# Substitutions in a minibinder against a GGDEF domain-containing protein

The target is a GGDEF domain-containing protein from Bacteria division TA06.

Target sequence: MNQGLHTAVVRRRLNEEVLRAERYGHFLSVLVLHVMNGDSESAGFVGAFSILRSVMRGDIRRTDHLQETRSGVLFFILPETPEEGALVVARRMQEHVGPYRVSGSGREASCQLQSRALITSYPVDGSSGDELLDNVDVLGSLVRHHGEEEIYIYSECGDAGSPR

Starting minibinder sequence: MEELIRAAKKLGFNVIRGSEEEAFEALGLDLSEYETDDEKAQAVKEKLDEEGLDKVVIQYEIDGKPAMVAKYIDEDGEPQVNSFVQQ

Here is the predicted structure of the unmutated complex.
């Protein structure tokens, strides 16, 4: 996972939300959604993302946080949301992506949009925001499958090749 | 596709919806000059790219499937023209 300046806001916000979850005895989940065009290395999907991001932002609760940390990578912070709830959100976000073929500027061929979701949850997958982010990065490095909509959950990382 | 159109309106896009013929007429394009769906989509993209219009969406149908072409300035300040076709 990229840990540059673009993630500082996510890290600060997540640490704040984990402290709140700890104080009030709540669950919390992190969902990272990778949106990919075709074979994942294709150029040309740059601009469609703002519209899709707006669709996704309108389909989460006011208390949820969504930030694009780099092109095609969306971080969701889901307070008061256990692992199974994050799975529901992931499926719903993937439903916004899957129906479309998209082409970019110029004469580029259209590509089927695909997505991959990674989930870590407080407290099962970490006791701090930093730990949840580190573990979602570990999960991302372990998974190798592409294709249909895939969702990977850190608590199941011993079976990382088998989406839920 | 309605979710994309709703989101575009929320983002301030000028959304033009109509038949394929209406969309081409609105852009000053002659639909009869294009035969394949790819040629038609490309013509719309090129016309939007040439126009000084920003934050515009043209939504129409190709063979009964919803299609959308959007022109806008992205977060990096780069002009973009993208098409979406619902499967």
């Amino acid at each position: 996972m990229n840990q540059g300046l673009h993630t500082a806001v996510v890290r600060r916000r997540l640490n704040e939300e984990v402290l709140r979850a700890e104080r009030y005895g709540h669950f919390l989940s992190v969902l990272v959604l990778h949106v990919m065009n075709g074979d994942s290395e294709s150029a040309g999907f740059v601009g469609a993302f703002s519209i899709l991001r707006s669709v996704m932002r309108g389909d989460i609760r006011r208390t949820d946080h969504l930030q694009e940390t780099r092109s095609g990578v969306l971080f969701f912070i889901l307070p008061e949301t256990p692992e199974e709830g994050a799975l529901v959100v992931a499926r719903r976000m993937q439903e916004h992506v899957g129906p479309y073929r998209v082409s970019g500027s110029g004469r580029e061929a259209s590509c089927q949009l695909q997505s991959r979701a990674l989930i870590t949850s407080y407290p099962v997958d970490g006791s701090s925001g930093d730990e949840l982010l580190d573990n979602v990065d570990v999960l991302g490095s372990l998974v190798r499958h592409h294709g249909e909509e895939e969702i990977y959950i850190y608590s199941e990382c011993g079976d990382a090749g088998s989406p839920r | 596709m309605e979710e994309l159109i709703r989101a575009a309106k929320k983002l301030g896009f000028n959304v033009i919806r109509g038949s394929e013929e209406e969309a081409f007429e609105a852009l000053g394009l002659d639909l009869s000059e294009y035969e394949t769906d790819d040629e038609k989509a490309q013509a719309v993209k090129e016309k939007l790219d040439e126009e000084g219009l920003d934050k515009v969406v043209i939504q129409y149908e190709i063979d009964g499937k919803p299609a959308m072409v959007a022109k806008y300035i992205d977060e990096d300040g780069e002009p973009q023209v993208n098409s979406f076709v619902q499967q």

All structures and binding effects here are model predictions, and experiments might show something different.

## Step 1: E3M

The binder bearing E3M was predicted to engage the target less tightly than the starting design, which remained the running best. Glu3, in the binder's first helix, had packed against target Val55. Methionine kept that contact and also reached target Asp59 and His96. Elsewhere, binder Phe84 gained packing on target Leu52, while binder Glu75 lost its salt bridge to target Arg53. That loss may have mattered, but the contacts did not clearly explain the result.

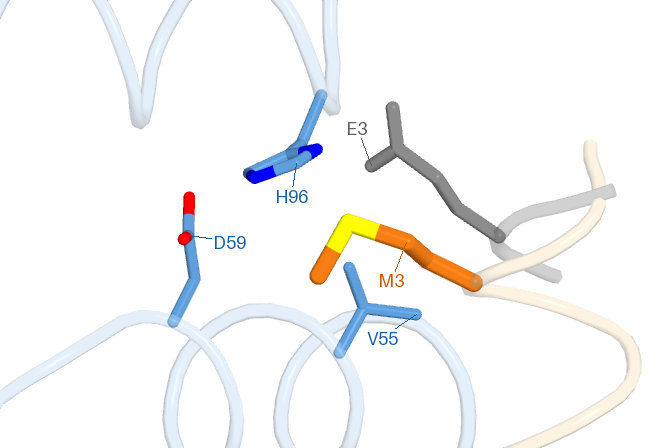
E3M with target Val55, Asp59 and His96; in the close-ups, the old side chain is gray, the new one orange and the target's residues blue. Throughout, dashed lines are the polar contacts of just the one model drawn; the text goes by what most predictions agree on, which may be fewer bonds.

## Step 2: E3D

The complex formed with E3D was likely about as tight as with the running best, and the substitution was not kept. Aspartate preserved the charge on a shorter side chain, which only grazed target Val55 and His96. Glutamate's packing on Val55 therefore seemed to contribute little.

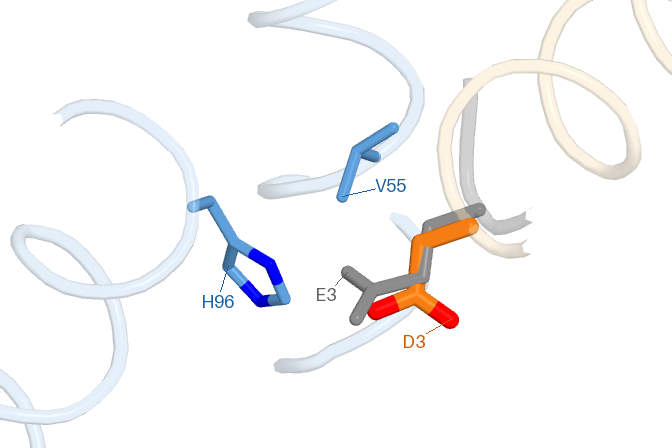
E3D with target Val55 and His96.

## Step 3: V81A

Judged against the running best, V81A conferred improved predicted binding and was carried forward. Position 81 lay in the binder's fourth strand, where valine and alanine made the same backbone hydrogen bonds with target Ser105.

The differences lay elsewhere. Binder Ala7 and Leu11 gained packing on target Ile51 and Ser50, respectively, and binder Lys45 traded a hydrogen bond to the backbone of target Gly106 for one to that of Arg107. Binder Gln42 and Glu46 lost their contacts with Arg107. The smaller side chain may have let the binder settle differently, though nothing at position 81 itself explained the gain.

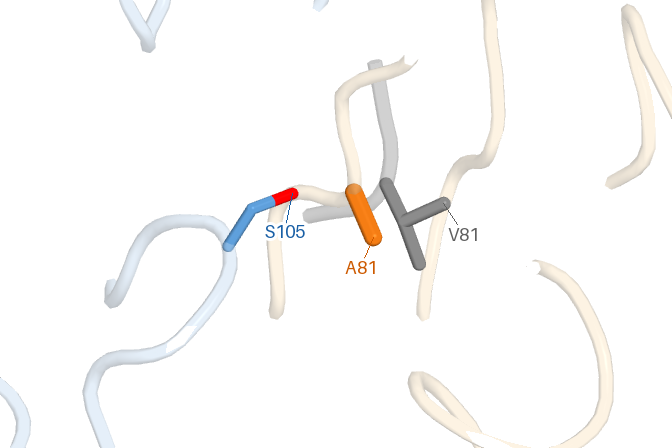
V81A with target Ser105.

## Step 4: F84Y

F84Y rendered the binder far less potent at binding in the prediction and was dropped. Phe84, on the fourth strand, had nestled among target Ala48, Leu52, Tyr100 and Val102. With tyrosine, the binder could not be placed reliably on the target. The added hydroxyl probably suited this hydrophobic pocket poorly, since burying a polar group requires both room and a hydrogen-bond partner.

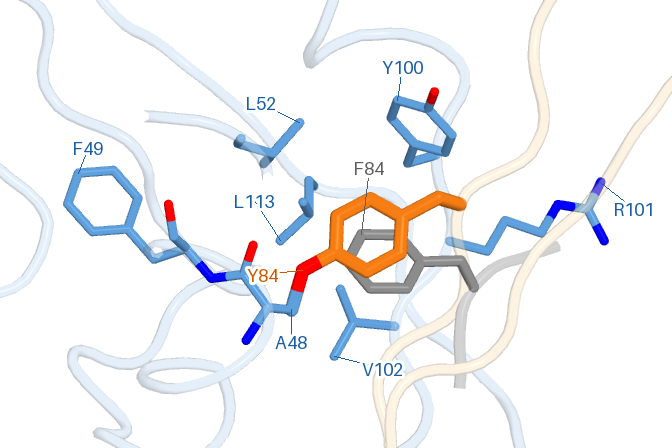
F84Y with nearby target residues, including Ala48, Leu52, Tyr100 and Val102.

## Step 5: Y72F, Q80R and Q86M

The binder bearing Y72F, Q80R and Q86M was predicted to engage the target far less tightly than the running best, and the set was discarded. Tyr72, in the binder's third strand, had hydrogen-bonded to the backbone of target Gly44 and Gly47. On the fourth strand, Gln80 had brushed target Gly44 and Ser105, and Gln86 had packed on target Tyr100. No dependable binding arrangement emerged. Losing the tyrosine hydroxyl was a plausible cause, but its effect could not be separated from the others.

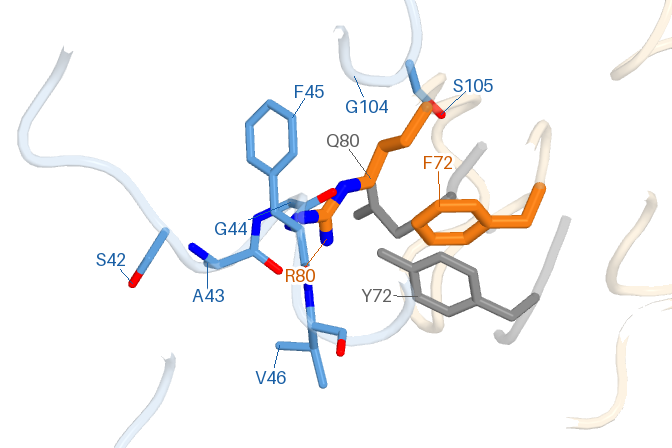
Y72F and Q80R laid onto the earlier design's pose, near target Gly44, Phe45 and Ser105.

## Step 6: N82V

The complex formed with N82V was likely far looser than with the running best, so asparagine stayed. From the fourth strand, Asn82 had hydrogen-bonded to the backbone of target Gly44 and Ala48 and packed on target Phe45 and Ala48. The valine variant's position on the target was uncertain. Valine's side chain cannot form hydrogen bonds, which suggested that the amide had been an important anchor.

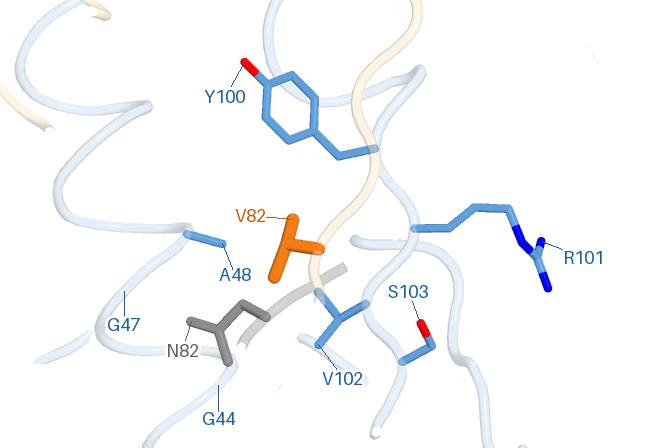
N82V with nearby target residues, including Gly44, Gly47 and Ala48.

## Step 7: A7F, F84Y and Q87R

Judged against the running best, A7F, F84Y and Q87R conferred greatly diminished predicted binding and were not kept. Ala7, in the binder's first helix, had sat against target Ile51, Ser54 and Val55, and the terminal Gln87 had packed on target Pro99 and Arg101. The variant found no convincing placement. F84Y had been enough to cause this in step 4, so little could be learned about the added bulk at 7 or the positive charge at 87.

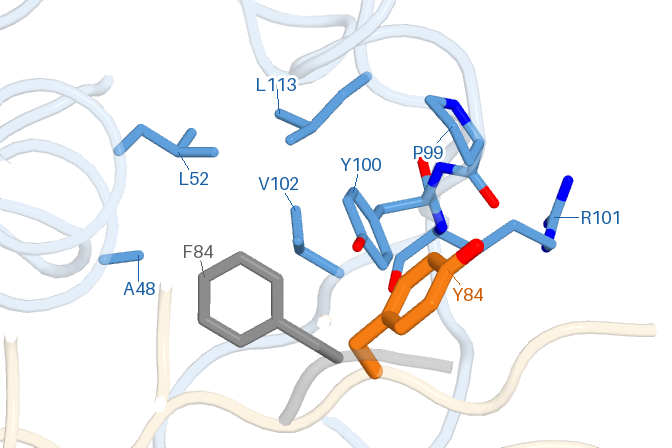
F84Y laid onto the earlier design's pose, near target Ala48, Leu52, Tyr100 and Val102.

## Step 8: F13Y, E46D and Q87E

F13Y, E46D and Q87E rendered the binder more potent at binding in the prediction, and all three entered the running best. In the loop after the binder's first helix, Phe13 had only skimmed target Ile51, whereas tyrosine packed against it. In the third helix, Glu46 had lacked a steady contact, whereas aspartate formed a salt bridge with target Arg107.

Binder Glu87 kept the backbone hydrogen bond to target Pro99 and the packing on target Arg101, gave up packing on Pro99, and added a salt bridge to Arg101. Pairing acids with these arginines plausibly helped, but no single substitution could be credited.

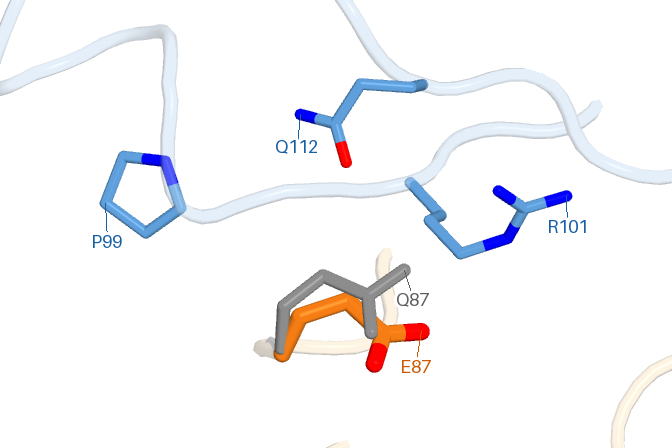
Q87E with target Pro99, Arg101 and Gln112.

## Step 9: Y13F, N82L and Q86E

The binder bearing Y13F, N82L and Q86E was predicted to engage the target far less tightly than the running best, which was retained. Binder Tyr13 had packed on target Ile51, Gln86 on target Pro99 and Tyr100, and Asn82 had hydrogen-bonded to the backbone of target Gly44, Gly47 and Ala48. The variant could not be positioned with confidence. Leucine, like valine earlier, removed the amide at 82, making it a likely but unproven contributor.

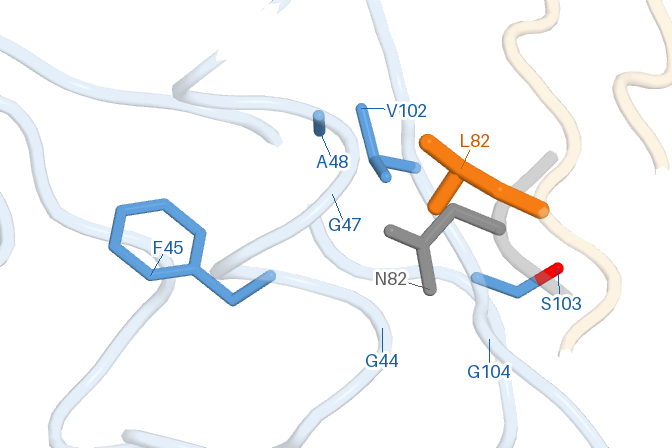
N82L with nearby target residues, including Gly44, Phe45, Gly47 and Ala48.

## Step 10: E3L, D46E and Q80V

The complex formed with E3L, D46E and Q80V was likely far looser than with the running best, and the set was dropped. Binder Glu3 had by now been hydrogen-bonding to target His96 and Tyr100, Asp46 pairing with target Arg107, and Gln80 hydrogen-bonding to target Ser105. No reliable complex was modelled. Leucine and valine removed polar groups, and glutamate lengthened the acid at 46, but their shares in the loss were unknown.

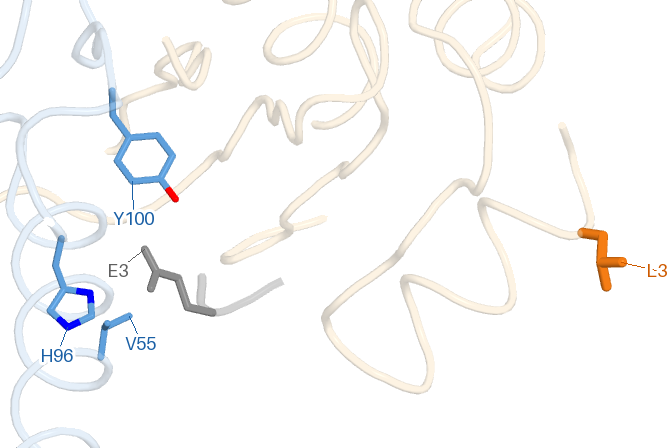
E3L laid onto the earlier design's pose, near target Val55, His96 and Tyr100.

## Step 11: M1F, L4W and E87W

Judged against the running best, M1F, L4W and E87W conferred much weaker predicted binding and were discarded. At the start of the binder, Met1 had contacted target Tyr100, and Leu4 had packed on target Ile51 and Tyr100. Binder Glu87 had paired with target Arg101. The variant's placement was unresolved. The large rings may have crowded the interface, and tryptophan at 87 could not keep the salt bridge.

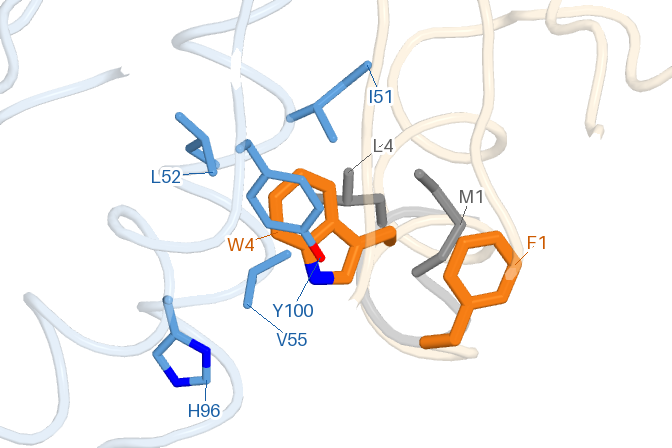
L4W and M1F laid onto the earlier design's pose, near target Ile51, Val55 and Tyr100.

## Step 12: N82V

N82V, now made on the newer running best, rendered the binder far less potent at binding in the prediction and was again dropped. Valine made no lasting target contact in place of asparagine's hydrogen bonds and packing, and the binder shifted. Binder Glu3, Tyr13 and Asp38 lost contacts with target Tyr100, Ile51 and Ala109, respectively. These scattered losses suggested that Asn82 helped orient the whole binder.

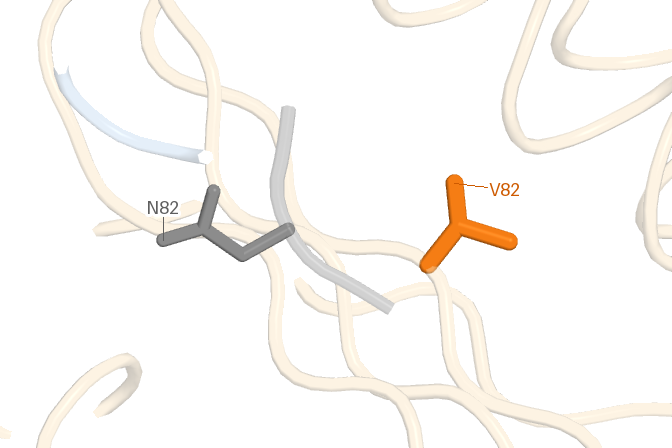
N82V with the old binder laid onto the new pose, where no target residue is close enough to be drawn.

## Step 13: A70M

The binder bearing A70M was predicted to engage the target more tightly than the running best and replaced it. Ala70, in the binder's third strand, had scarcely reached target Ile51. Methionine packed on both Ile51 and target Gly47. Its flexible, nonpolar side chain probably filled space over the target helix, where glycine leaves room. This apparently outweighed binder Asn82 losing its packing on target Phe45 and its hydrogen bond to Gly47.

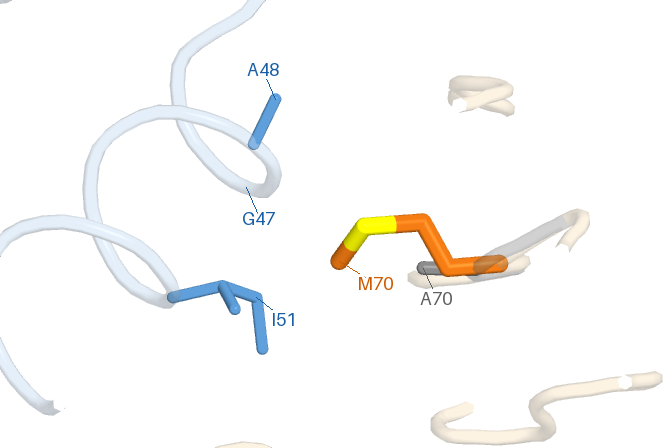
A70M with target Gly47, Ala48 and Ile51.

## Step 14: M1I, L11Y and M70H

The complex formed with M1I, L11Y and M70H was likely far looser than with the running best, so none was kept. Binder Met1 had made a backbone hydrogen bond to target Tyr100, Leu11 in the first helix had packed on target Ser50, Ile51 and Ser54, and Met70 had covered target Gly47 and Ile51. No trustworthy arrangement was found. Rigid, more polar rings may have fitted poorly around Ile51, although neither was tested alone.

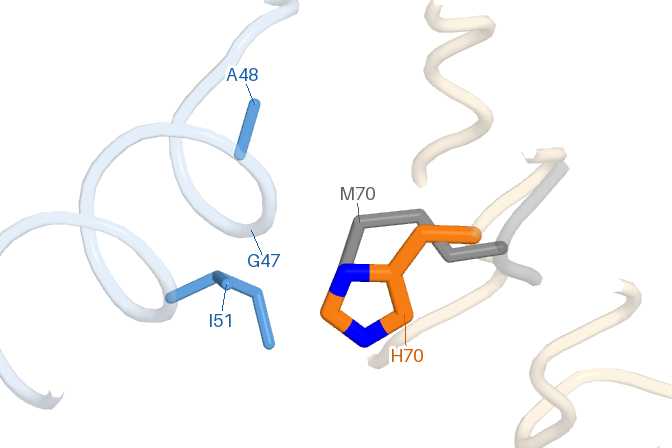
M70H laid onto the earlier design's pose, near target Gly47, Ala48 and Ile51.

## Step 15: S83A

Judged against the running best, S83A conferred greatly diminished predicted binding and was dropped. Ser83, on the binder's fourth strand, had paired backbone to backbone with target Ser103 and also hydrogen-bonded to it through its side chain. The alanine variant had no well-defined position on the target. Because alanine removed only the hydroxyl, that group probably helped secure the strand pairing.

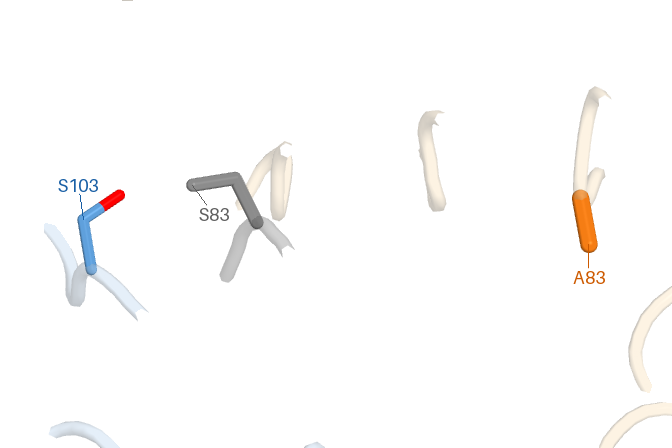
S83A laid onto the earlier design's pose, beside target Ser103.

## Step 16: L4R

L4R rendered the binder far less potent at binding in the prediction, so leucine stayed. Leu4, in the first helix, had packed on target Ile51 and Tyr100, whereas the arginine variant could not be placed reliably. A long, charged side chain was probably ill suited to this hydrophobic spot. Together with the tryptophan variant in step 11, this hinted at a preference for a nonpolar residue of moderate size.

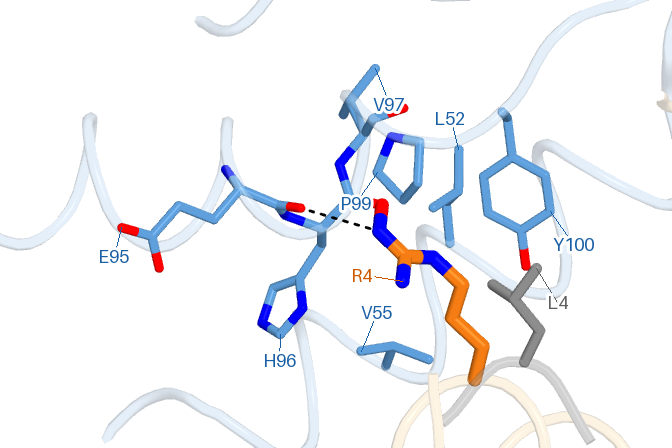
L4R with nearby target residues, including Leu52, Val55, His96 and Tyr100.

## Step 17: A7N, L11F and V85E

The binder bearing A7N, L11F and V85E was predicted to engage the target far less tightly than the running best, and the set was discarded. Binder Ala7 had packed on target Ser54, Leu11 on target Ser50, Ile51 and Ser54, and Val85 had paired its backbone with target Arg101. The variant's binding arrangement was uncertain. Larger residues may have crowded the target helix, or glutamate may have weakened the binder's strand, but the causes could not be separated.

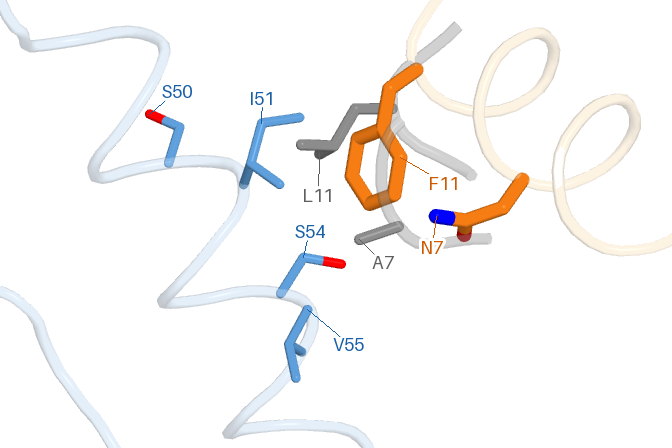
L11F and A7N laid onto the earlier design's pose, near target Ser50, Ile51, Ser54 and Val55.

## The overall best design

The best design came from step 13 and carried F13Y, E46D, A70M, V81A and Q87E. Its predicted binding was far better than the starting design's, and its interface was modelled with confidence.

Final sequence: MEELIRAAKKLGYNVIRGSEEEAFEALGLDLSEYETDDEKAQAVKDKLDEEGLDKVVIQYEIDGKPAMVMKYIDEDGEPQANSFVQE

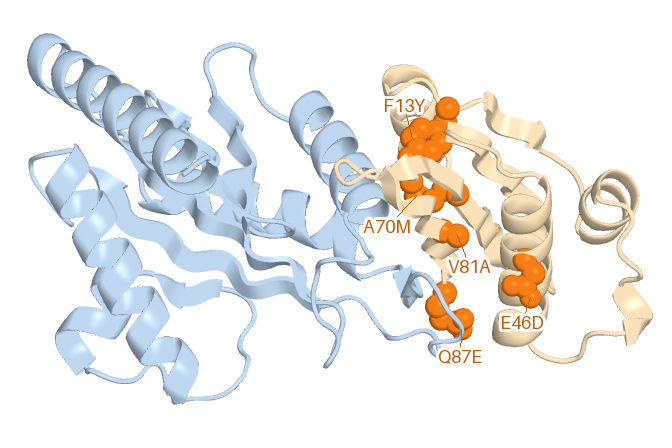
The whole final complex, with the target pale blue, the binder pale orange and side chains that differ from the start as orange spheres.

## What the predictions favored against this target

The predictions favored a binder whose residues 81 to 87 paired along the target backbone from Ser105 to Pro99. That stretch did best with a small alanine at 81, an asparagine amide at 82 for the backbone of target Gly44 and Ala48, a serine hydroxyl at 83 for target Ser103, and phenylalanine at 84 in the hydrophobic pocket.

Against the target helix around Ile51, they favored nonpolar packing from binder Leu4, Ala7, Leu11 and Met70, with Tyr72 hydrogen-bonding to target Gly47. Support for positions 7, 11 and 72 came only from contacts and combined substitutions.

Near the target's loop, binder Lys45 hydrogen-bonded to target Ser103 and Gly104, and binder Asp46 paired with target Arg107. Tyr13 and Glu87 arrived with Asp46, but their respective packing and salt bridge did not persist in the final model, leaving their value less certain.

The clearest things to avoid, by these predictions, were removing the polar group at binder position 82 or 83, adding a hydroxyl at 84, and placing arginine at 4. Methionine at 3 was also disfavored, despite touching more of the target.